Notebook on an antibody Fv for a Spirosoma DNA polymerase beta domain

The target was the DNA polymerase beta domain protein region from Spirosoma, which may be one domain of a longer chain.

Target: MTDEQFLQAVKRQVCELDPQAEVWLFGSRARGDARDDSDWDFFVLTDKPVNWTYKRQLRDHLYDVGFNTNHIISTIIQSTKDVPFLAATDLYQNVMDEGKRL

Starting Fv, heavy then light, numbered sequentially along each chain: VH: EVQLVESGGGLVQPGGSLRLSCAASGFTISDYYMHWVRQAPGKGLEWVASIDPSSGSTSYADSVKGRFTISADTSKNTAYLQMNSLRAEDTAVYYCARDGYPDEPDVSGFAYWGQGTLVTVSS VL: DIQMTQSPSSLSASVGDRVTITCRASQSIDDDLAWYQQKPGKAPKLLIYSVYILLSGVPSRFSGSRSGTDFTLTISSLQPEDFATYYCQQYDPDSTTFGQGTKVEIK

In silico complex, binder last:
């Protein structure tokens, strides 16, 4: 599975649960300076309530993609209501500056 | 206003039993996970048990499994910790805690804590 | 079980200093990381949840960051009221783990 096929699979699995969600690749995989064992970091923005149930469902949807392809997936999942707060964080600025929207 | 008030702490001999109560006000406990966290004198925080009062689902730290039971009475808006077979290492302040925050009800952390109740297990 | 290794165990600092506390998870915990402040004789107070999000009323001098399984609490300019013990927590309502704590003392 190519990196692009992997990213498309991640996007499909998120959209299956939450069609309106934004999915961004960020971190070293987005910058192009990743090691072979680096995590694949995704930032997910949703209008749905971000509670434990939602996070678990989303991470369960991604589990098989990561396991079957030897990709370590890490997710940061945030509500669009928190964007005014997040905009001041280095995380959000890095995602918007260096990230790849899927 | 959200408040959690623990009670039932005291001095007990090893092997004894004690029941702690966490009276909740300002919210309905069936809407939130409820937790017990303890802190031995001069030591760090240790999670003890959690309950989802809506489903009755419970979980426990390995150190207390089989000896402690968390429960909730939604009609009294109160959570409980039944502690049996107490040991000296169970000596601690016991805090009751709730997830969430009124404006952000699904905050992933323990946003509300009681004042704590001291349990001393000594001969 | 997930272990949270917090460092340093204590530090001394002056008002106005930048303070950094780290917490390492024994495995990936995604964004399920919270930070607490505790003063002597008081219950812990939630500062930050989901690695980055300050609880309402928490001063903006507090911030959280992540690099892999390493998590950092930063106080950008230490104030007198910030001398306390700080804990990280791997949050899971079914099984949660606290770090052992970092005491921040006046130099």
């Amino acid at each position: 599975m190519t990196d692009e096929q992997f990213l498309q699979a991640v996007k499909r699995q998120v959209c299956e649960l939450d069609p309106q969600a934004e999915v961004w690749l960020f971190g070293s995989r987005a910058r192009g300076d990743a090691r072979d064992d680096s995590d694949w970091d995704f930032f997910v923005l949703t209008d749905k309530p971000v509670n434990w149930t939602y996070k678990r469902q989303l991470r369960d949807h991604l589990y098989d993609v990561g396991f079957n392809t030897n990709h370590i997936i890490s997710t940061i999942i945030q509500s669009t209501k928190d964007v005014p707060f997040l905009a001041a964080t280095d995380l959000y600025q890095n995602v918007m500056d260096e990230g790849k929207r899927l | 206003e959200v408040q959690l008030v623990e009670s039932g702490g005291g001095l007990v001999q090893p092997g004894g039993s004690l029941r702690l109560s966490c009276a909740a006000s300002g919210f309905t406990i069936s809407d939130y996970y409820m937790h017990w966290v303890r802190q031995a004198p001069g030591k760090g925080l240790e999670w003890v048990a959690s309950i989802d009062p809506s489903s009755g689902s419970t979980s426990y730290a390995d150190s207390v499994k089989g000896r402690f039971t968390i429960s909730a009475d939604t009609s009294k808006n109160t959570a409980y910790l039944q502690m049996n077979s107490l040991r000296a290492e169970d000596t601690a302040v016991y805090y009751c805690a709730r997830d969430g925050y009124p404006d952000e009800p699904d905050v992933s952390g323990f946003a509300y804590w009681g004042q704590g109740t001291l349990v001393t297990v000594s001969s | 079980d997930i272990q949270m290794t917090q460092s340093p165990s204590s530090l001394s600092a002056s008002v106005g200093d930048r303070v950094t506390i780290t917490c390492r998870a024994s495995q990936s915990i995604d964004d399920d990381l919270a930070w607490y402040q505790q003063k002597p004789g008081k219950a812990p107070k939630l500062l930050i949840y989901s690695v980055y999000i300050l609880l309402s009323g928490v001063p903006s001098r507090f911030s959280g960051s992540r690099s892999g399984t390493d998590f950092t609490l930063t106080i950008s300019s230490l104030q007198p009221e910030d001398f306390a013990t700080y804990y990280c927590q791997q949050y899971d309502p079914d099984s949660t783990t606290f770090g052992q704590g970092t005491k921040v003392e006046i130099k």

Structures and effects alike were computed, the effects from interface scores, and nothing here was measured by experiment.

The first mutant carried two light-chain substitutions, D32L in CDR-L1 and I53T in CDR-L2. In the starting design, light D32 lay against target W52 and formed salt bridges with target K55 and R59, while light I53 sat against target Q78, F85 and L86. The mutant was a far poorer predicted binder than the starting design, which stayed the incumbent. No reliable pose came out of the model, so no new contacts could be read. Leucine has no charge to offer K55 and R59, which probably hurt, but the share owed to I53T is unknown.

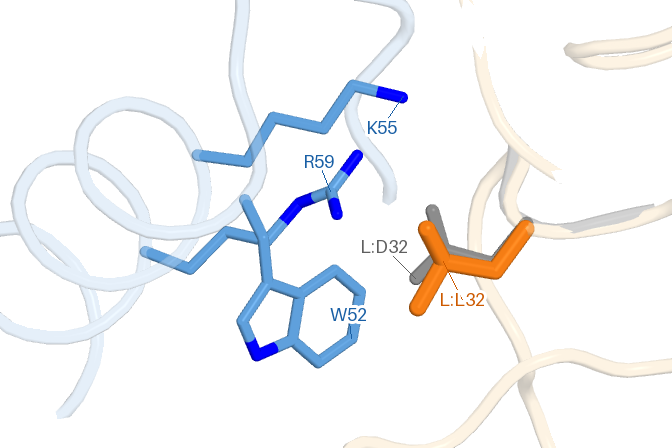
Light D32L laid onto the earlier design's pose, with the old side chain in gray, the new one in orange and target residues W52, K55 and R59 in blue. Each close-up shows one of several predicted models, with close polar atoms joined by dashes; some don't hold up in repeat predictions, and the text doesn't count them.

The next mutant paired heavy D106N, in CDR-H3, with light D32E. Heavy D106 had packed against target V50; light D32 had the contacts described above. This mutant was a better predicted binder than the incumbent and replaced it. The pose shifted. Heavy N106 now hydrogen-bonded to target D82, and light E32 kept its salt bridge with R59 while packing on W52 and K55. Light S50 exchanged a hydrogen bond to K55 for one to Q78. Near the acidic D82, neutral asparagine was probably easier to place than aspartate, though the two substitutions were not separated.

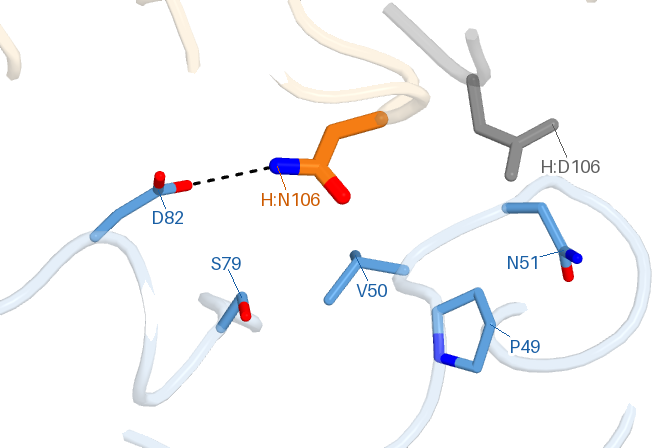
Heavy D106N, with target residues P49, V50, N51, S79 and D82.

Heavy E104G and light P93F came next, in CDR-H3 and CDR-L3. Heavy E104 had packed on target K81 and paired with its charge, but also lay close to D82, a like charge. Light P93 had packed on target W52. Computed to be favorable, the pair became the new incumbent. Heavy G104 kept only a trace of contact with K81, light F93 still packed on W52, and light D92 gained a salt bridge with target R56. An aromatic ring against W52 is a plausible source of the gain; relief of the repulsion between E104 and D82 is another.

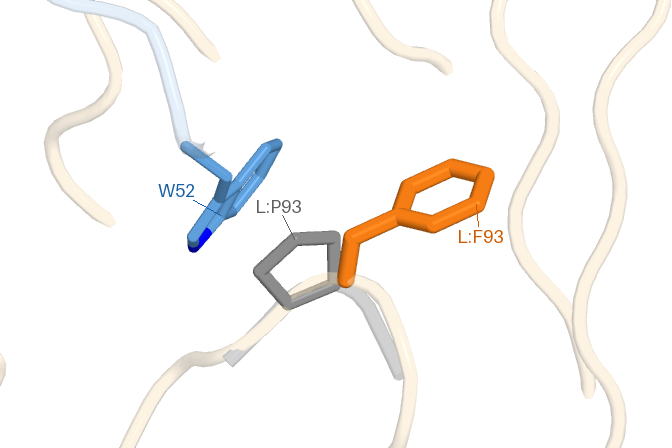
Light P93F, with target residue W52.

The following mutant combined heavy Y33D, in CDR-H1, with light E32D. Heavy Y33 had packed on target N51 and W52; light E32 had packed on K55 and paired with K55 and R59. Against the incumbent it was a far poorer predicted binder, and it was dropped. Light D32 kept both salt bridges, but heavy D33 made no lasting contact. Heavy P102 also lost D82 and F85, which heavy P105 picked up, and heavy N106 lost its bond to D82. Aspartate has no aromatic ring to set against W52, the likelier source of the loss.

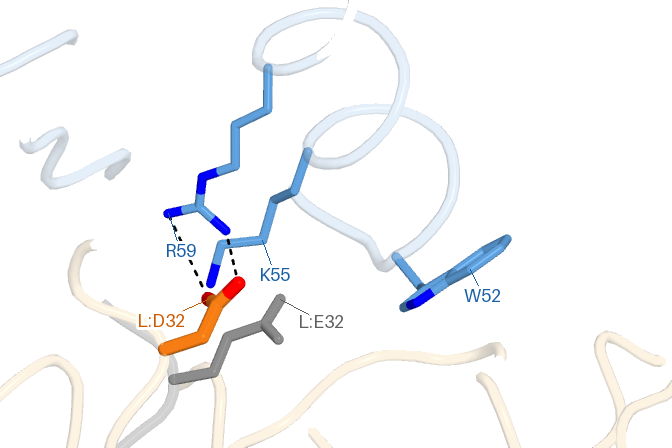
Light E32D, with target residues W52, K55 and R59.

Heavy Y101I, in CDR-H3, was then tried with light D31Y, in CDR-L1. Heavy Y101 had packed on target F85. Light D31 had formed a salt bridge with K55, packed on T75 and I76, and hydrogen-bonded to the backbone of I77. The mutant was computed to be strongly unfavorable, leaving the incumbent in place. The pose moved and heavy I101 lost F85. Light Y31 gained many neighbors, F26, D41, S74, T75 and I76, with a hydrogen bond to D41. More contact did not mean a better result; the neutral tyrosine could not replace the charge pairing with K55, which may be part of the reason.

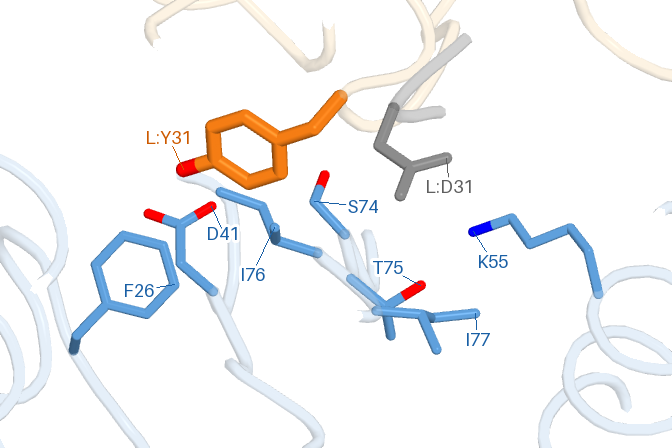
Light D31Y, with target residues F26, D41, K55, S74, T75, I76 and I77.

Another mutant joined heavy Y101H to light D30G, in CDR-L1. Heavy Y101 had packed on target F85, and light D30 had packed on R59 and T75, with hydrogen bonds to T75 and to its backbone. It too ranked as a far poorer predicted binder than the incumbent, which was retained. Heavy H101 made only faint contact with F85, and light G30 little more with R59. Heavy P102 lost D82 and F85. Glycine has no side chain with which to hold T75, a likely contributor.

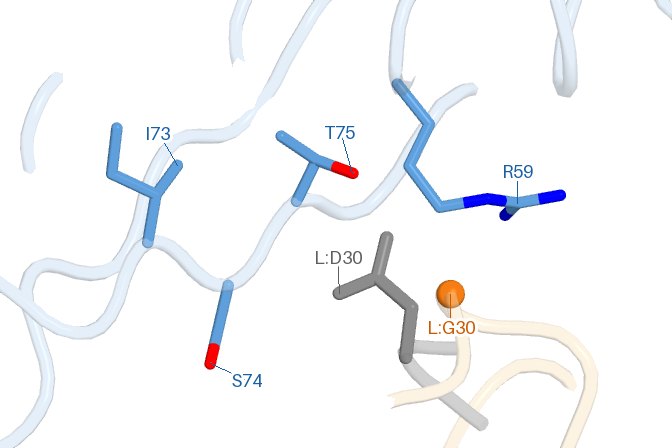
Light D30G, with target residues R59, I73, S74 and T75.

Two light-chain substitutions followed, I53V in CDR-L2 and Y91A in CDR-L3. Light I53 had packed on target Q78, F85, L86 and L91, whereas light Y91 had only grazed W52. The incumbent survived again, since this mutant was a far poorer predicted binder. The model gave no dependable pose, so the contacts could not explain the drop. Both substitutions remove bulk, and a smaller side chain at 53 may fill the greasy patch around F85 less well.

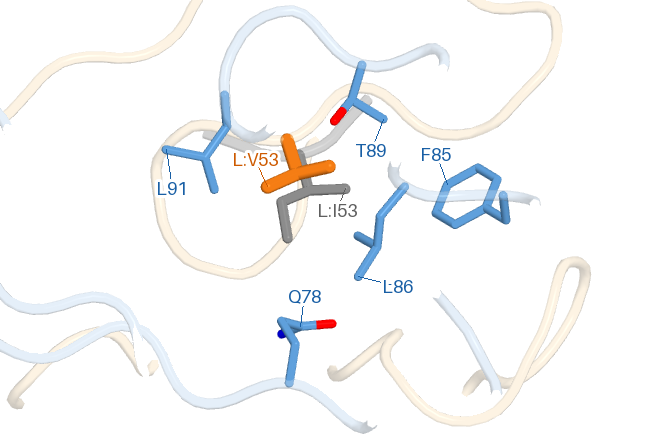
Light I53V laid onto the earlier design's pose, with target residues Q78, F85, L86, T89 and L91.

Heavy V107I, in CDR-H3, was joined by light S50V, in CDR-L2. Heavy V107 had shared a backbone-to-backbone hydrogen bond with target V50 and packed on N51, W52 and K55; light S50 had hydrogen-bonded to Q78. The pair was computed to be unfavorable, by a plain rather than a large margin, and was not kept. Heavy I107 held its packing but lost the backbone bond. Light V50 packed on target I76 instead of bonding Q78, which valine's nonpolar side chain cannot do. Heavy N106 also lost its bond to the backbone of target V50, so the cause remained shared.

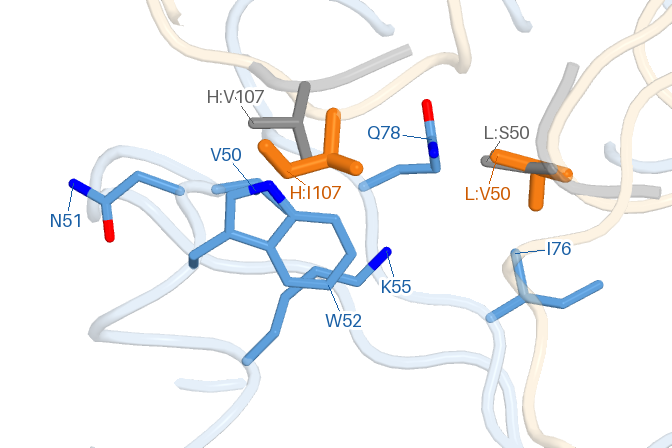
Heavy V107I and light S50V, with target residues V50, N51, W52, K55, I76 and Q78.

Light D30G returned, this time beside heavy P105V in CDR-H3. Heavy P105 had lightly touched target P49, V50 and N51, and light D30 still had its contacts with R59 and T75. Once more the result was a far poorer predicted binder than the incumbent, which stood. Neither new residue could be placed with confidence. Loss of the polar aspartate side chain is again a reasonable suspect, though P105V cannot be cleared.

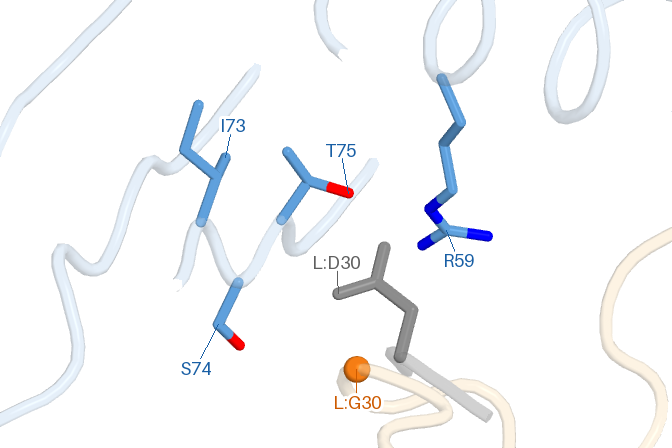
Light D30G, with target residues R59, I73, S74 and T75.

The next mutant had heavy Y33W and light Y49H, the latter in the framework. Heavy Y33 had packed on target N51 and W52, and light Y49 on F85. Although tryptophan is also aromatic, the mutant was computed to be strongly unfavorable and the incumbent was kept. No trustworthy pose was found, so the contacts give no explanation. Tryptophan's larger size may have been a poor fit, but histidine at light 49 could equally be to blame.

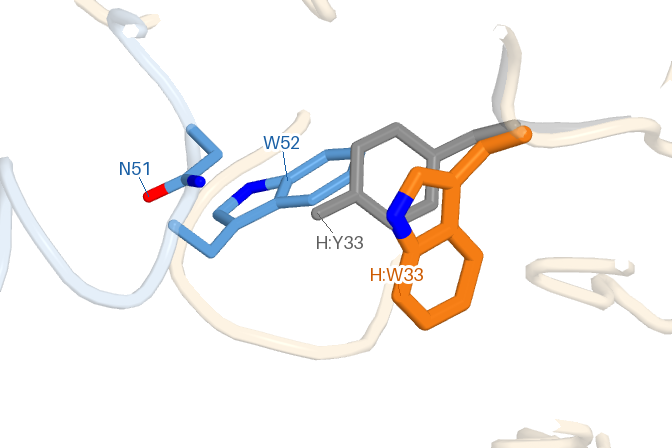
Heavy Y33W laid onto the earlier design's pose, with target residues N51 and W52.

Light D31V and light Y49P were then tested together. Light D31 had paired with target K55, packed on T75 and I76, and bonded to the backbone of I77; light Y49 had packed on F85. This was a far poorer predicted binder, and the incumbent did not change. Light V31 kept only I76, and light P49 had no lasting contact. Heavy N106 now bonded Q78 rather than the backbone of V50. Valine cannot supply the negative charge that faced K55, a likely part of the loss.

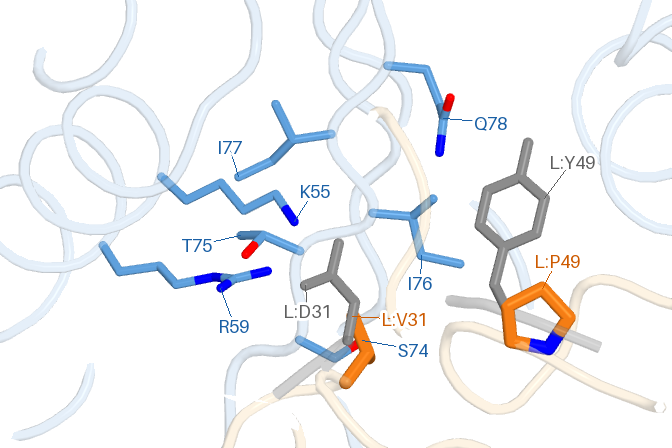
Light D31V and light Y49P, with target residues K55, R59, S74, T75, I76, I77 and Q78.

Heavy Y33R was combined with light Y91S. The heavy tyrosine had packed on target N51 and W52, while light Y91 had made slight contact with W52. The incumbent held, the mutant being a far poorer predicted binder. Both new residues were left without steady contact, heavy P102 lost D82 and F85, and heavy N106 lost D82. Arginine lacks the aromatic ring that tyrosine had set against W52, which probably mattered.

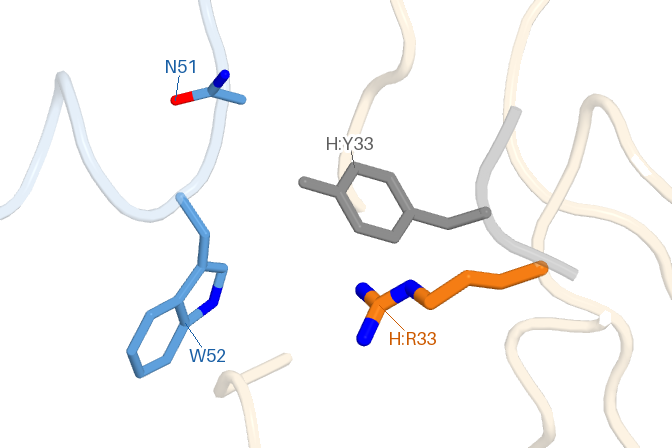
Heavy Y33R, with target residues N51 and W52.

Heavy P105I was next, again with light D30G. The old residues were as before, heavy P105 brushing P49, V50 and N51, and light D30 engaging R59 and T75. Relative to the incumbent, the pair was computed to be strongly unfavorable and was set aside. The pose was too uncertain to read. Losing the aspartate's hydrogen bonds would fit the result, but the part played by isoleucine stayed open.

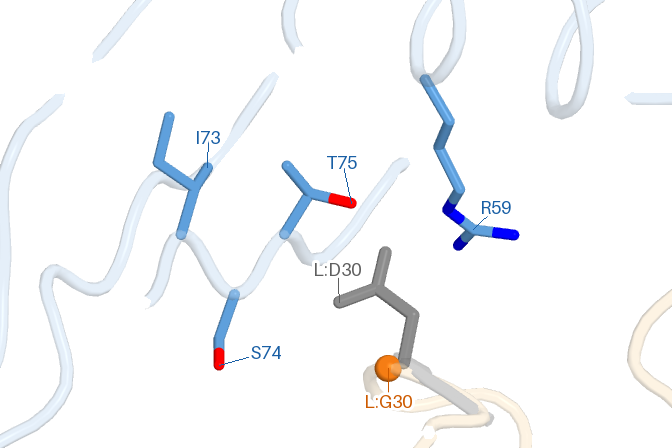
Light D30G laid onto the earlier design's pose, with target residues R59, I73, S74 and T75.

A further mutant carried heavy V107T and light S50D. Heavy V107 had its backbone bond to target V50 and its packing on N51, W52 and K55; light S50 had its hydrogen bond to Q78. A far poorer predicted binder resulted, and the incumbent remained. With no dependable pose, the contacts cannot say why. Threonine is more polar than valine, which may suit the packing against W52 less well.

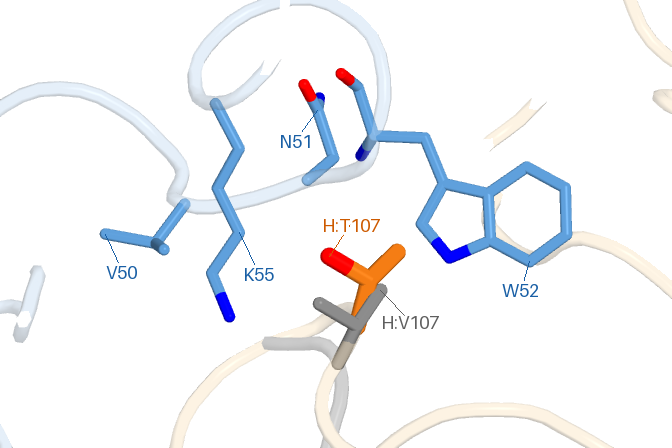
Heavy V107T, with target residues V50, N51, W52 and K55.

Light E32D was tried again, now with light T96S in CDR-L3. Light E32 had packed on target K55 and paired with K55 and R59; light T96 had no steady contact with the target. The mutant was a better predicted binder than the incumbent and took its place. Light D32 kept both salt bridges, and light S96, like the threonine, touched nothing lastingly. These contacts do not explain the gain. They do suggest that heavy Y33D, rather than E32D, was the costly half of the earlier pair.

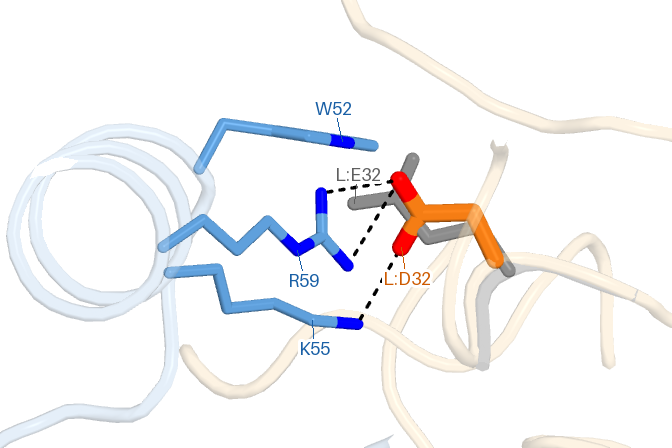
Light E32D, with target residues W52, K55 and R59.

Heavy P102S and light D32Y were the last pair. Heavy P102 had packed on target D82 and F85, and light D32 had paired with K55 and R59. The mutant was a far poorer predicted binder, so the incumbent stayed. Heavy S102 hydrogen-bonded to D82 but lost F85. Light Y32 packed on W52 and K55 without the salt bridges, and light D30 lost its salt bridge with R59. Tyrosine's lack of negative charge probably counted against it here.

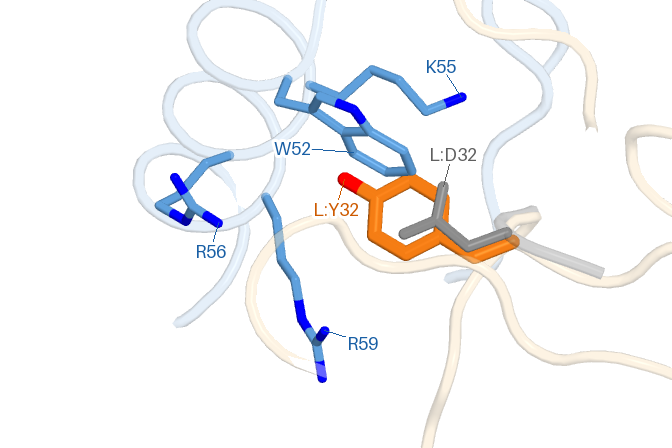
Light D32Y, with target residues W52, K55, R56 and R59.

The overall best was therefore the light E32D/T96S mutant, computed to be far better than the start. It differs from the start by heavy E104G and D106N and light P93F and T96S; light 32 had returned to aspartate.

Final design: VH: EVQLVESGGGLVQPGGSLRLSCAASGFTISDYYMHWVRQAPGKGLEWVASIDPSSGSTSYADSVKGRFTISADTSKNTAYLQMNSLRAEDTAVYYCARDGYPDGPNVSGFAYWGQGTLVTVSS VL: DIQMTQSPSSLSASVGDRVTITCRASQSIDDDLAWYQQKPGKAPKLLIYSVYILLSGVPSRFSGSRSGTDFTLTISSLQPEDFATYYCQQYDFDSSTFGQGTKVEIK

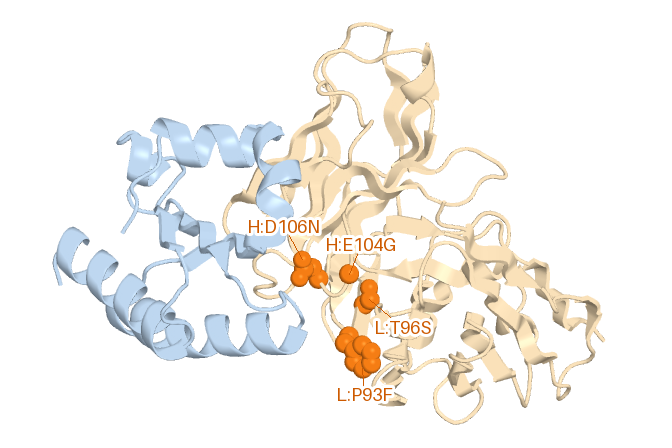
The whole final complex, target in pale blue and binder in pale orange, with the side chains that differ from the start as orange spheres.

Every mutant changed two residues, so these lessons describe what the predictions favor, not proven single effects. The target's basic patch, K55 and R59, wants acids from CDR-L1. Light 32 tolerated aspartate or glutamate, while mutants with leucine or tyrosine there fared far worse. Light D31 is best left acidic, as valine and tyrosine both came with large losses. Light D30 should keep its polar side chain for R59 and T75; glycine failed beside three different partners.

Around W52, the predictions favor aromatic side chains of the right size. Heavy Y33 was not matched by aspartate, arginine or even tryptophan, and light F93 arrived with a gain. Near F85, L86 and L91, light I53 should stay large and greasy, since threonine and valine both accompanied large losses. Heavy Y101 and P102 and light Y49 also cover F85 and are best kept.

Beside the acidic D82, a neutral heavy N106 looks preferable to aspartate, and heavy 104 can do without its glutamate. Heavy V107 and light S50 are safest unchanged. Above all, avoid removing acids that face K55 and R59, trading away the tyrosine by W52, or shrinking the greasy contacts near F85.